# Mutating a nanobody against RNA 2',3'-cyclic phosphodiesterase

The starting design was a nanobody (VHH) modelled against an RNA 2',3'-cyclic phosphodiesterase from the Bacteroidota/Chlorobiota group.

Target: MASVRTFIAFDTPEAIRQSIMAFQSELRKSGADVRWESPDKFHVTIKFLGNVDESRLPGLTRQIQSACENHRSFEIWYRGAGGFPDLKHPRVIWLGCENEDGTLARIKSSLDALLLPDGFEIEERPFRPHITLGRIRSPKGLHHLTPKLENLTFEPQMGTIREVLVVKSVLRPQGAAYTVLSSIQLQS

Starting nanobody: QVQLVESGGGLVQPGGSLRLSCAASGFTLSDFYVNWYRQVPGQGLEWVTSIGVYGTARYADSVKGRFTVSRDNPKSTVSLQMNSLKPEDTGVYYCMAESQEDPLYDHWGQGTQVTVSS

Co-folded model of the target and the binder:
Amino acid sequence: MASVRTFIAFDTPEAIRQSIMAFQSELRKSGADVRWESPDKFHVTIKFLGNVDESRLPGLTRQIQSACENHRSFEIWYRGAGGFPDLKHPRVIWLGCENEDGTLARIKSSLDALLLPDGFEIEERPFRPHITLGRIRSPKGLHHLTPKLENLTFEPQMGTIREVLVVKSVLRPQGAAYTVLSSIQLQS
Amino acid sequence: QVQLVESGGGLVQPGGSLRLSCAASGFTLSDFYVNWYRQVPGQGLEWVTSIGVYGTARYADSVKGRFTVSRDNPKSTVSLQMNSLKPEDTGVYYCMAESQEDPLYDHWGQGTQVTVSS
Repeated sequence: MASVRTFIAFDTPEAIRQSIMAFQSELRKSGADVRWESPDKFHVTIKFLGNVDESRLPGLTRQIQSACENHRSFEIWYRGAGGFPDLKHPRVIWLGCENEDGTLARIKSSLDALLLPDGFEIEERPFRPHITLGRIRSPKGLHHLTPKLENLTFEPQMGTIREVLVVKSVLRPQGAAYTVLSSIQLQS
Repeated sequence: QVQLVESGGGLVQPGGSLRLSCAASGFTLSDFYVNWYRQVPGQGLEWVTSIGVYGTARYADSVKGRFTVSRDNPKSTVSLQMNSLKPEDTGVYYCMAESQEDPLYDHWGQGTQVTVSS
């Protein structure tokens, strides 16, 4: 029985993707030992499901659709940059995302509530939507990267999100490969 | 400094039991999903079970009812109790910890061999 690593996300509008690419390019000049994310993979994860039996995917996808389809398209501000868990010892370098009218939080809550009976836990930590720019491989060169994160400015940009994606992640020697399994259109 | 180490593998007869352990050092396992995978010779990795941050377990159909995963957050360990073992369960068992925020594997163990043979 095959399993599929699955997550729920939204993609990055093209103009925003180009701006993030330019910002990431400046960060790469630090020379830090970072596995920088490919710009075609820039996304915001709403909920990670982990490994799911392939036989359950059609039913699960229908549940995800029902949780999302009655929510409206929403605006995202792309602004701010930082690291998880913090800038002293980061593992992930990120660009921040913020939805001011609460729609994204409501979508997250709907997914959490609908999927809980199927064993998908709700996280206690605050939902922190972000785009992963890179993943730290070692502390080598980190002292050059941290000042750039603190001093460089990403000009805030707003995009409109009209769909939510169900995405398959397959581990490859050269990094994860993502495949969209389903796209759920949000209301106008 | 960051490590996951599996233990408890070995040779067992069909119908027997083994208890695998996955111990973390250098980080807090309590904030991670923990997965067990197994590698059968000549095949890729097969997902066996996952345990969430609050202890909610999910199982592959092939092991449901026979395997039980649990976590002991104070000890930074996850255990896999394997009962009613079959020859098909033979393989190298790996634990893997991953963050919910970034769905890439963060830490893998070295693996422990389980052999079910009469």

Numbering runs sequentially along each chain, with no antibody scheme. The nanobody's CDR2 lay along the target's G119–E124 loop, its framework met target N51, and CDR3 reached across target F48 and several arginines.

Every structure and outcome here is a model's prediction, and none was measured at the bench. Each mutant was built from and compared with the best design so far, called the reference.

## 1. T56Y + E98V

Binder T56 in CDR2 lay against target G119 and hydrogen-bonded to E121. Binder E98 in CDR3 formed a salt bridge with target R5 and touched F48.

The mutant was predicted to engage the target far less strongly than the reference did. The model could not place it reliably. Valine cannot pair with R5, a plausible cost, but the two mutations were not separated here.

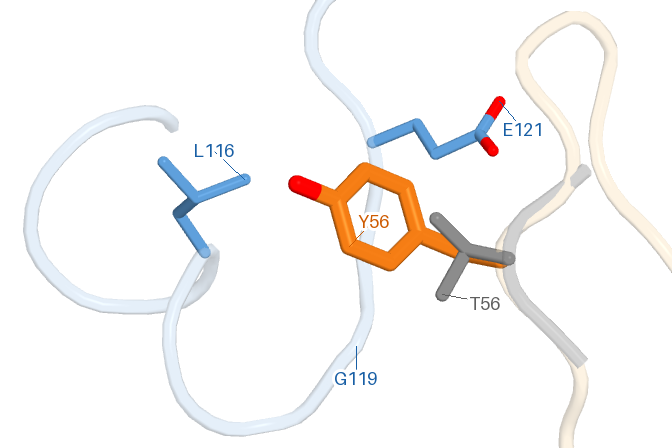
T56Y near target L116, G119 and E121, with the old side chain gray, the new one orange and target residues blue. These views use one predicted model apiece and draw its polar contacts as dashes; the text counts only contacts that most of the models share.

## 2. E98D

This shortened the CDR3 acid that reached target R5 and F48 by one carbon.

Predicted affinity increased, making this the reference. D98 kept the R5 salt bridge but left F48, and the nanobody shifted. Binder Y54 gained target E123 and binder D61 paired with target R56, while binder E101 lost R125. The shorter acid probably held R5 from a better overall position.

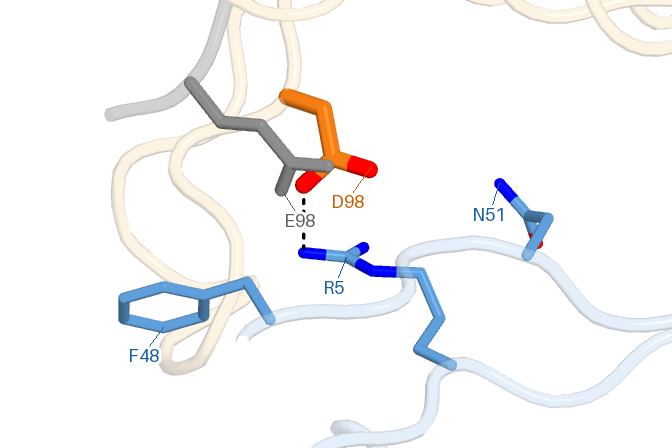
E98D with target R5, F48 and N51.

## 3. R58K + P103L

Binder R58 in CDR2 hydrogen-bonded to the backbone of target L49 and N51 and rested on G119 and F120. Binder P103 in CDR3 touched target R5, L171 and A176.

Computed binding was lower. K58 kept the hydrogen bonds but lost the packing, L103 lost A176, and binder D106 lost a salt bridge to target R5. Lysine lacks arginine's flat guanidinium group, which may have mattered, though either mutation could be responsible.

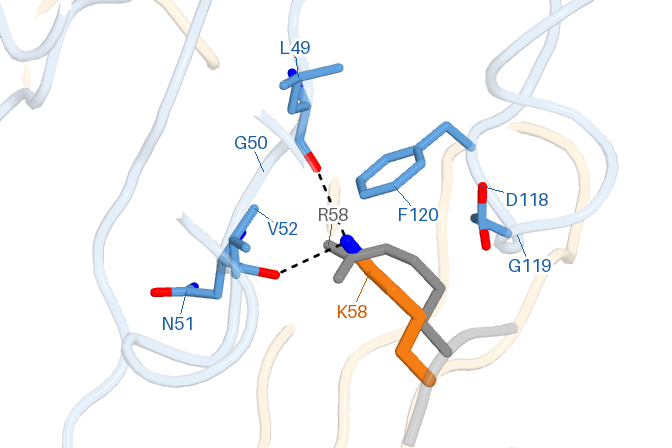
R58K with target L49, N51, G119 and F120.

## 4. R58Y + P103V + Y105R

Binder R58 and P103 had the contacts just described. Binder Y105 in CDR3 hydrogen-bonded to target R35 and lay against R35 and R135.

This mutant was expected to engage the target much less strongly, and no dependable binding mode emerged. Tyrosine may have failed to replace R58's backbone hydrogen bonds, and R105 would have added positive charge beside two target arginines.

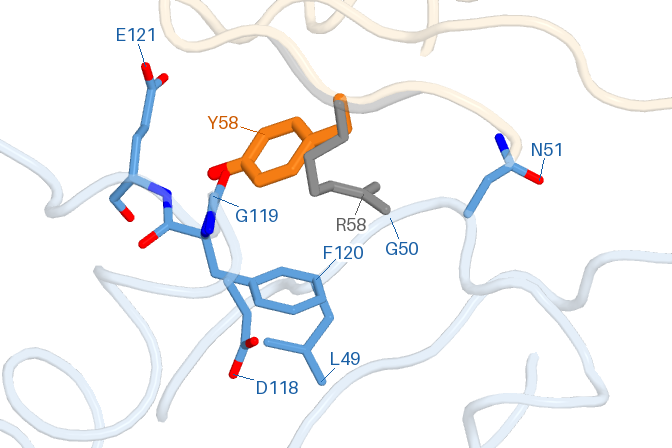
R58Y near target L49, N51 and F120.

## 5. Y54S + R58L

Binder Y54 in CDR2 covered target E121, E123 and E124, hydrogen-bonding to each. Binder R58 held the backbone of target L49 and N51.

Predicted affinity fell sharply, and the model found no convincing placement. Serine offers little packing surface and leucine's side chain cannot hydrogen-bond, so two CDR2 anchors probably weakened together.

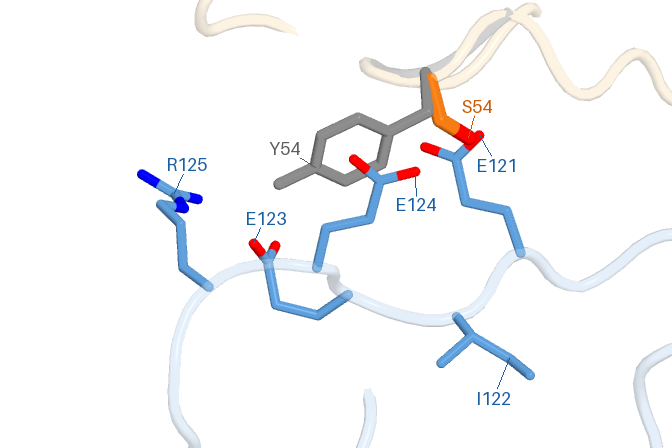
Y54S beside the target loop from E121 to R125.

## 6. P103I

Binder P103 sat in CDR3 against target R5, L171 and A176.

For P103I, modelled binding was higher, and it became the reference. I103 kept L171 and A176 but lost R5, so the contacts did not explain the gain. Isoleucine may have fitted this nonpolar patch better or freed the loop's backbone.

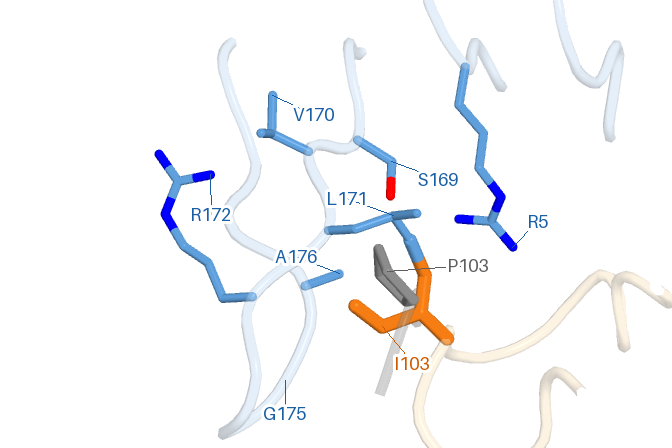
P103I with target R5, L171 and A176.

## 7. E101Y + I103Y + Y105E

In CDR3, E101 paired with target R135 and I103 touched L171 and A176. Binder Y105 lay on target R91 and hydrogen-bonded to the I136 backbone.

The mutant was predicted to engage the target less strongly than the reference. The nanobody shifted, with Y101 reaching target F84 and H130, Y103 moving to R5 and F48, and E105 pairing with R91. These contacts apparently did not offset losing the R135 salt bridge and the L171 patch, though no single cause was isolated.

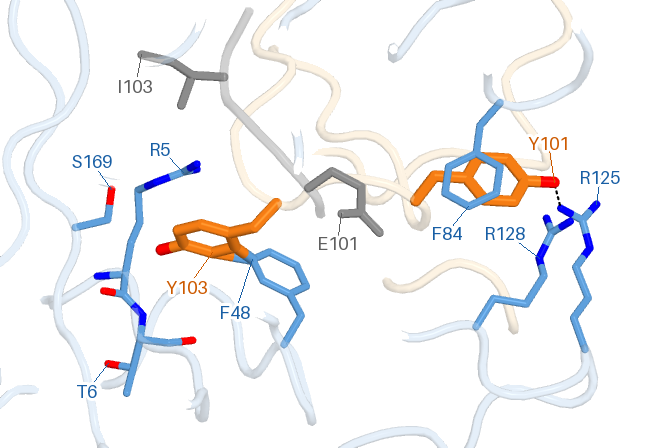
I103Y and E101Y with target R5, F48, F84 and R125.

## 8. L104E + D106N

In CDR3, L104 rested on target R35, while D106 only grazed target L171.

Predicted affinity rose greatly, giving a new reference. E104 formed salt bridges with target K41 and R135 and hydrogen-bonded to Y178 and the A176 backbone, despite the acidic E37 nearby. N106 remained peripheral, and binder E101 gained target F84 and R91. An acid filling this basic, polar site is the likeliest explanation, although L104E was never tested alone.

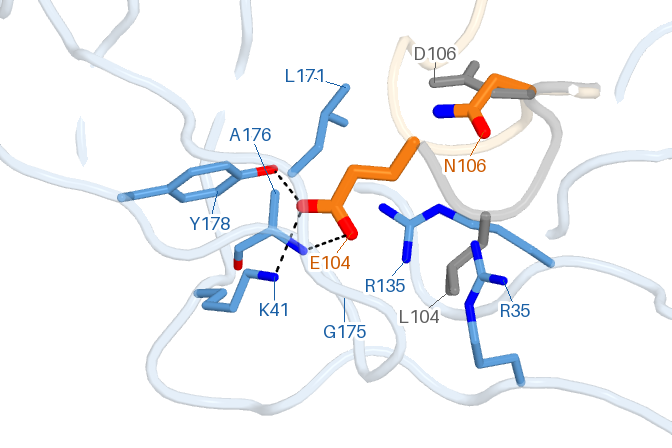
L104E and D106N with target R35, K41, R135, L171 and Y178.

## 9. F32Y

Binder F32 in CDR1 leaned on target R91.

Computed binding was about steady, so the reference stayed. Y32 only brushed R91, and binder Q100 lost its hydrogen bond to target R125. The added hydroxyl seemingly found nothing useful.

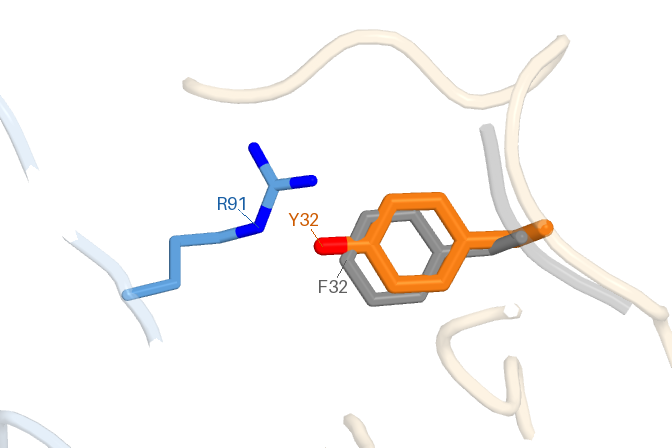
F32Y beside target R91.

## 10. E101N

Binder E101 in CDR3 now paired with target R91 and R125, touched F84 and made a backbone hydrogen bond to H130.

The mutant was expected to engage the target less strongly. N101 kept F84 and H130 but lost both salt bridges. A small, neutral, polar side chain probably gave up the charge without offering much nonpolar surface in return.

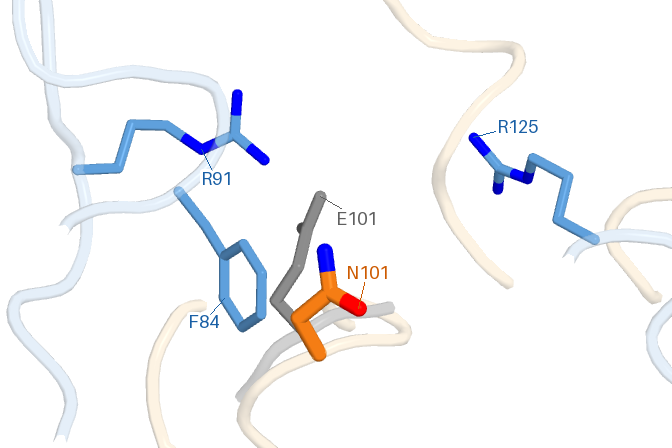
E101N with target F84, R91 and R125.

## 11. T56Y + E101Y

Binder T56 touched target G119 and hydrogen-bonded to E121, while binder E101 had the contacts just described.

Predicted affinity stayed roughly put, and neither mutation was kept. Y56 packed against target L116 and E121, retaining its backbone hydrogen bond. Y101 lost the salt bridges but kept F84 and H130, so aromatic packing may have compensated. Since T56Y was tolerated here, E98V looks the likelier problem in mutant 1, though the backgrounds differed.

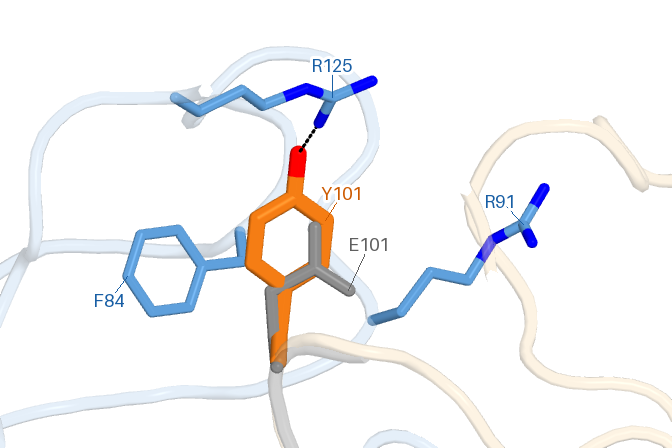
E101Y with target F84, R91 and R125.

## 12. D98R

Binder D98 in CDR3 formed the salt bridge to target R5.

For D98R, modelled binding was far lower. R98 touched target F48, but the salt bridge vanished, and binder Y33, G55 and T56 each lost a contact. Setting one arginine near another likely turned attraction into repulsion.

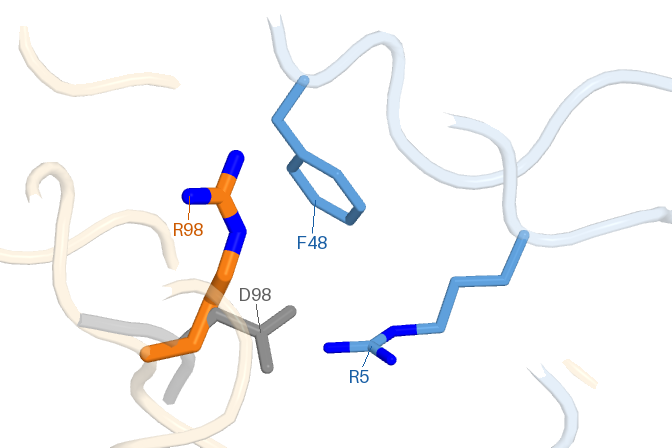
D98R with target R5 and F48.

## 13. Q100P + E101L + Y105D

In CDR3, Q100 hydrogen-bonded to target E123 and R125, and E101 still paired with R91 and R125. Binder Y105 lay across target R91, V92 and R135.

This mutant was predicted to engage the target more strongly and became the reference. P100 made little contact, L101 kept target F84 and H130, and D105 formed a salt bridge with R91. Plausibly D105 took over the charge pairing while leucine supplied packing and proline stiffened the loop, but their shares are unknown.

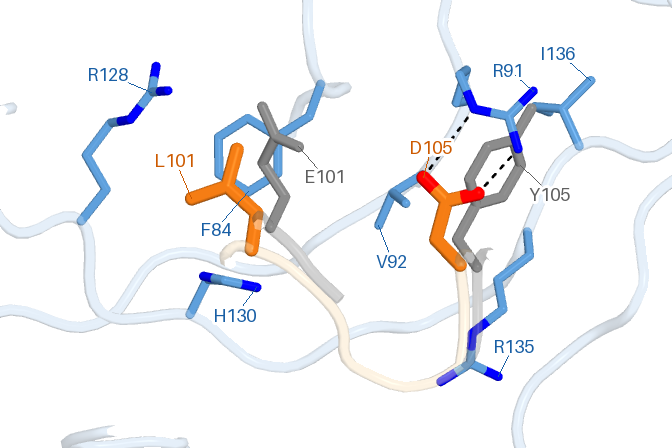
E101L and Y105D with target F84, R91, V92 and H130.

## 14. L101F

Binder L101 in CDR3 touched target F84 and made a backbone hydrogen bond to H130.

Expected affinity hardly moved, and leucine stayed. F101 kept both contacts and added target P85 and V92. The extra packing brought no clear benefit, suggesting that leucine was already large enough.

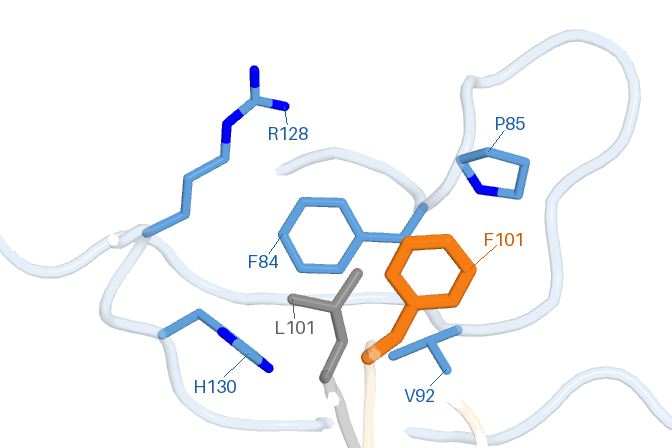
L101F with target F84, P85, V92 and H130.

## 15. V53P

Binder V53 in CDR2 made a backbone hydrogen bond to target E121.

Computed binding was about level, leaving the reference unchanged. Proline has no backbone NH, and both this bond and binder G55's bond to E121 disappeared. New contacts from binder D31 and Y54 to target R125 may have balanced the loss.

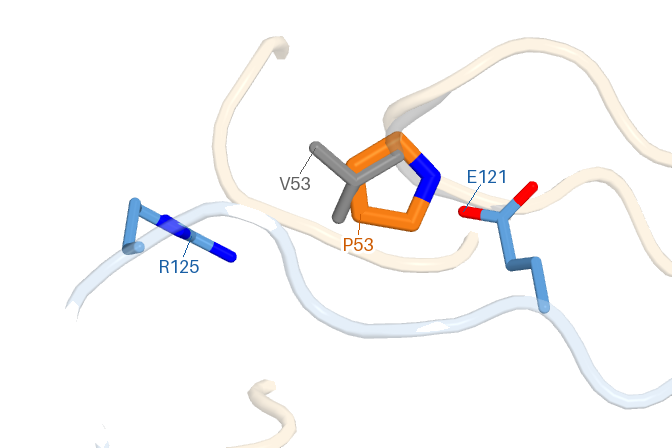
V53P with target E121 and R125.

## 16. Y33I

Binder Y33 in CDR1 rested on target F48.

The mutant was predicted to engage the target more strongly, and the mutation was kept. I33 stayed on F48, binder P100 joined it, and binder N35 hydrogen-bonded to target N51. Binder L101 moved from target F84 and H130 toward E123. The smaller side chain probably let neighboring residues settle around F48.

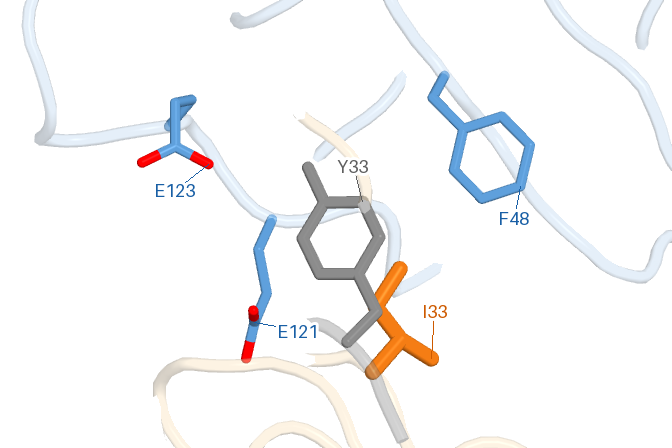
Y33I with target F48, E121 and E123.

## What this target wants from a binder

Mutant 16 was the best overall, with a confidently modelled interface and predicted binding far above the start. It carried Y33I + E98D + Q100P + E101L + P103I + L104E + Y105D + D106N.

Final nanobody: QVQLVESGGGLVQPGGSLRLSCAASGFTLSDFIVNWYRQVPGQGLEWVTSIGVYGTARYADSVKGRFTVSRDNPKSTVSLQMNSLKPEDTGVYYCMADSPLDIEDNHWGQGTQVTVSS

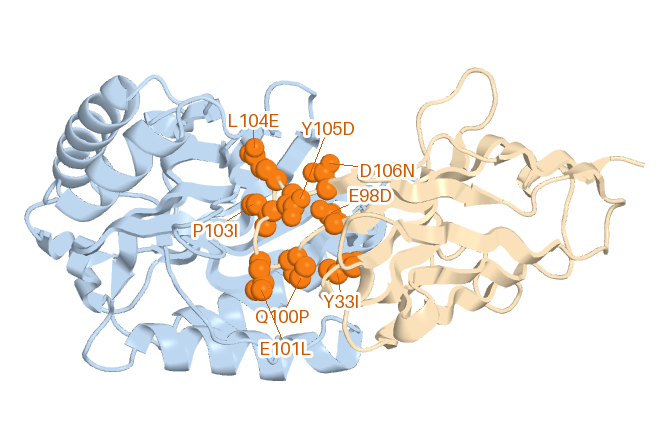
The final complex, with the target pale blue, the binder pale orange and the mutated side chains as orange spheres.

The predictions favor an acidic CDR3 against the target's basic face. Binder position 98 preferred a short acid for target R5. In the final model, binder E104 paired with target R35, K41 and R135, D102 with R135, and D105 with R91, although the individual contributions of these three were not isolated.

Between the charges, the models favor moderately sized nonpolar side chains: binder I33 on target F48, and binder I103, which ended up against target F7, F48 and Y178. Position 101 accommodated an acid or a sizeable hydrophobic residue better than asparagine. In CDR2, they favor keeping Y54 on the target's E121–E124 loop and R58 on the L49 and N51 backbone, though both were only changed alongside other mutations.

The clearest thing to avoid is positive charge at binder position 98, and the predictions also caution against it at 105. Extra bulk at 32 or 101 brought no predicted gain.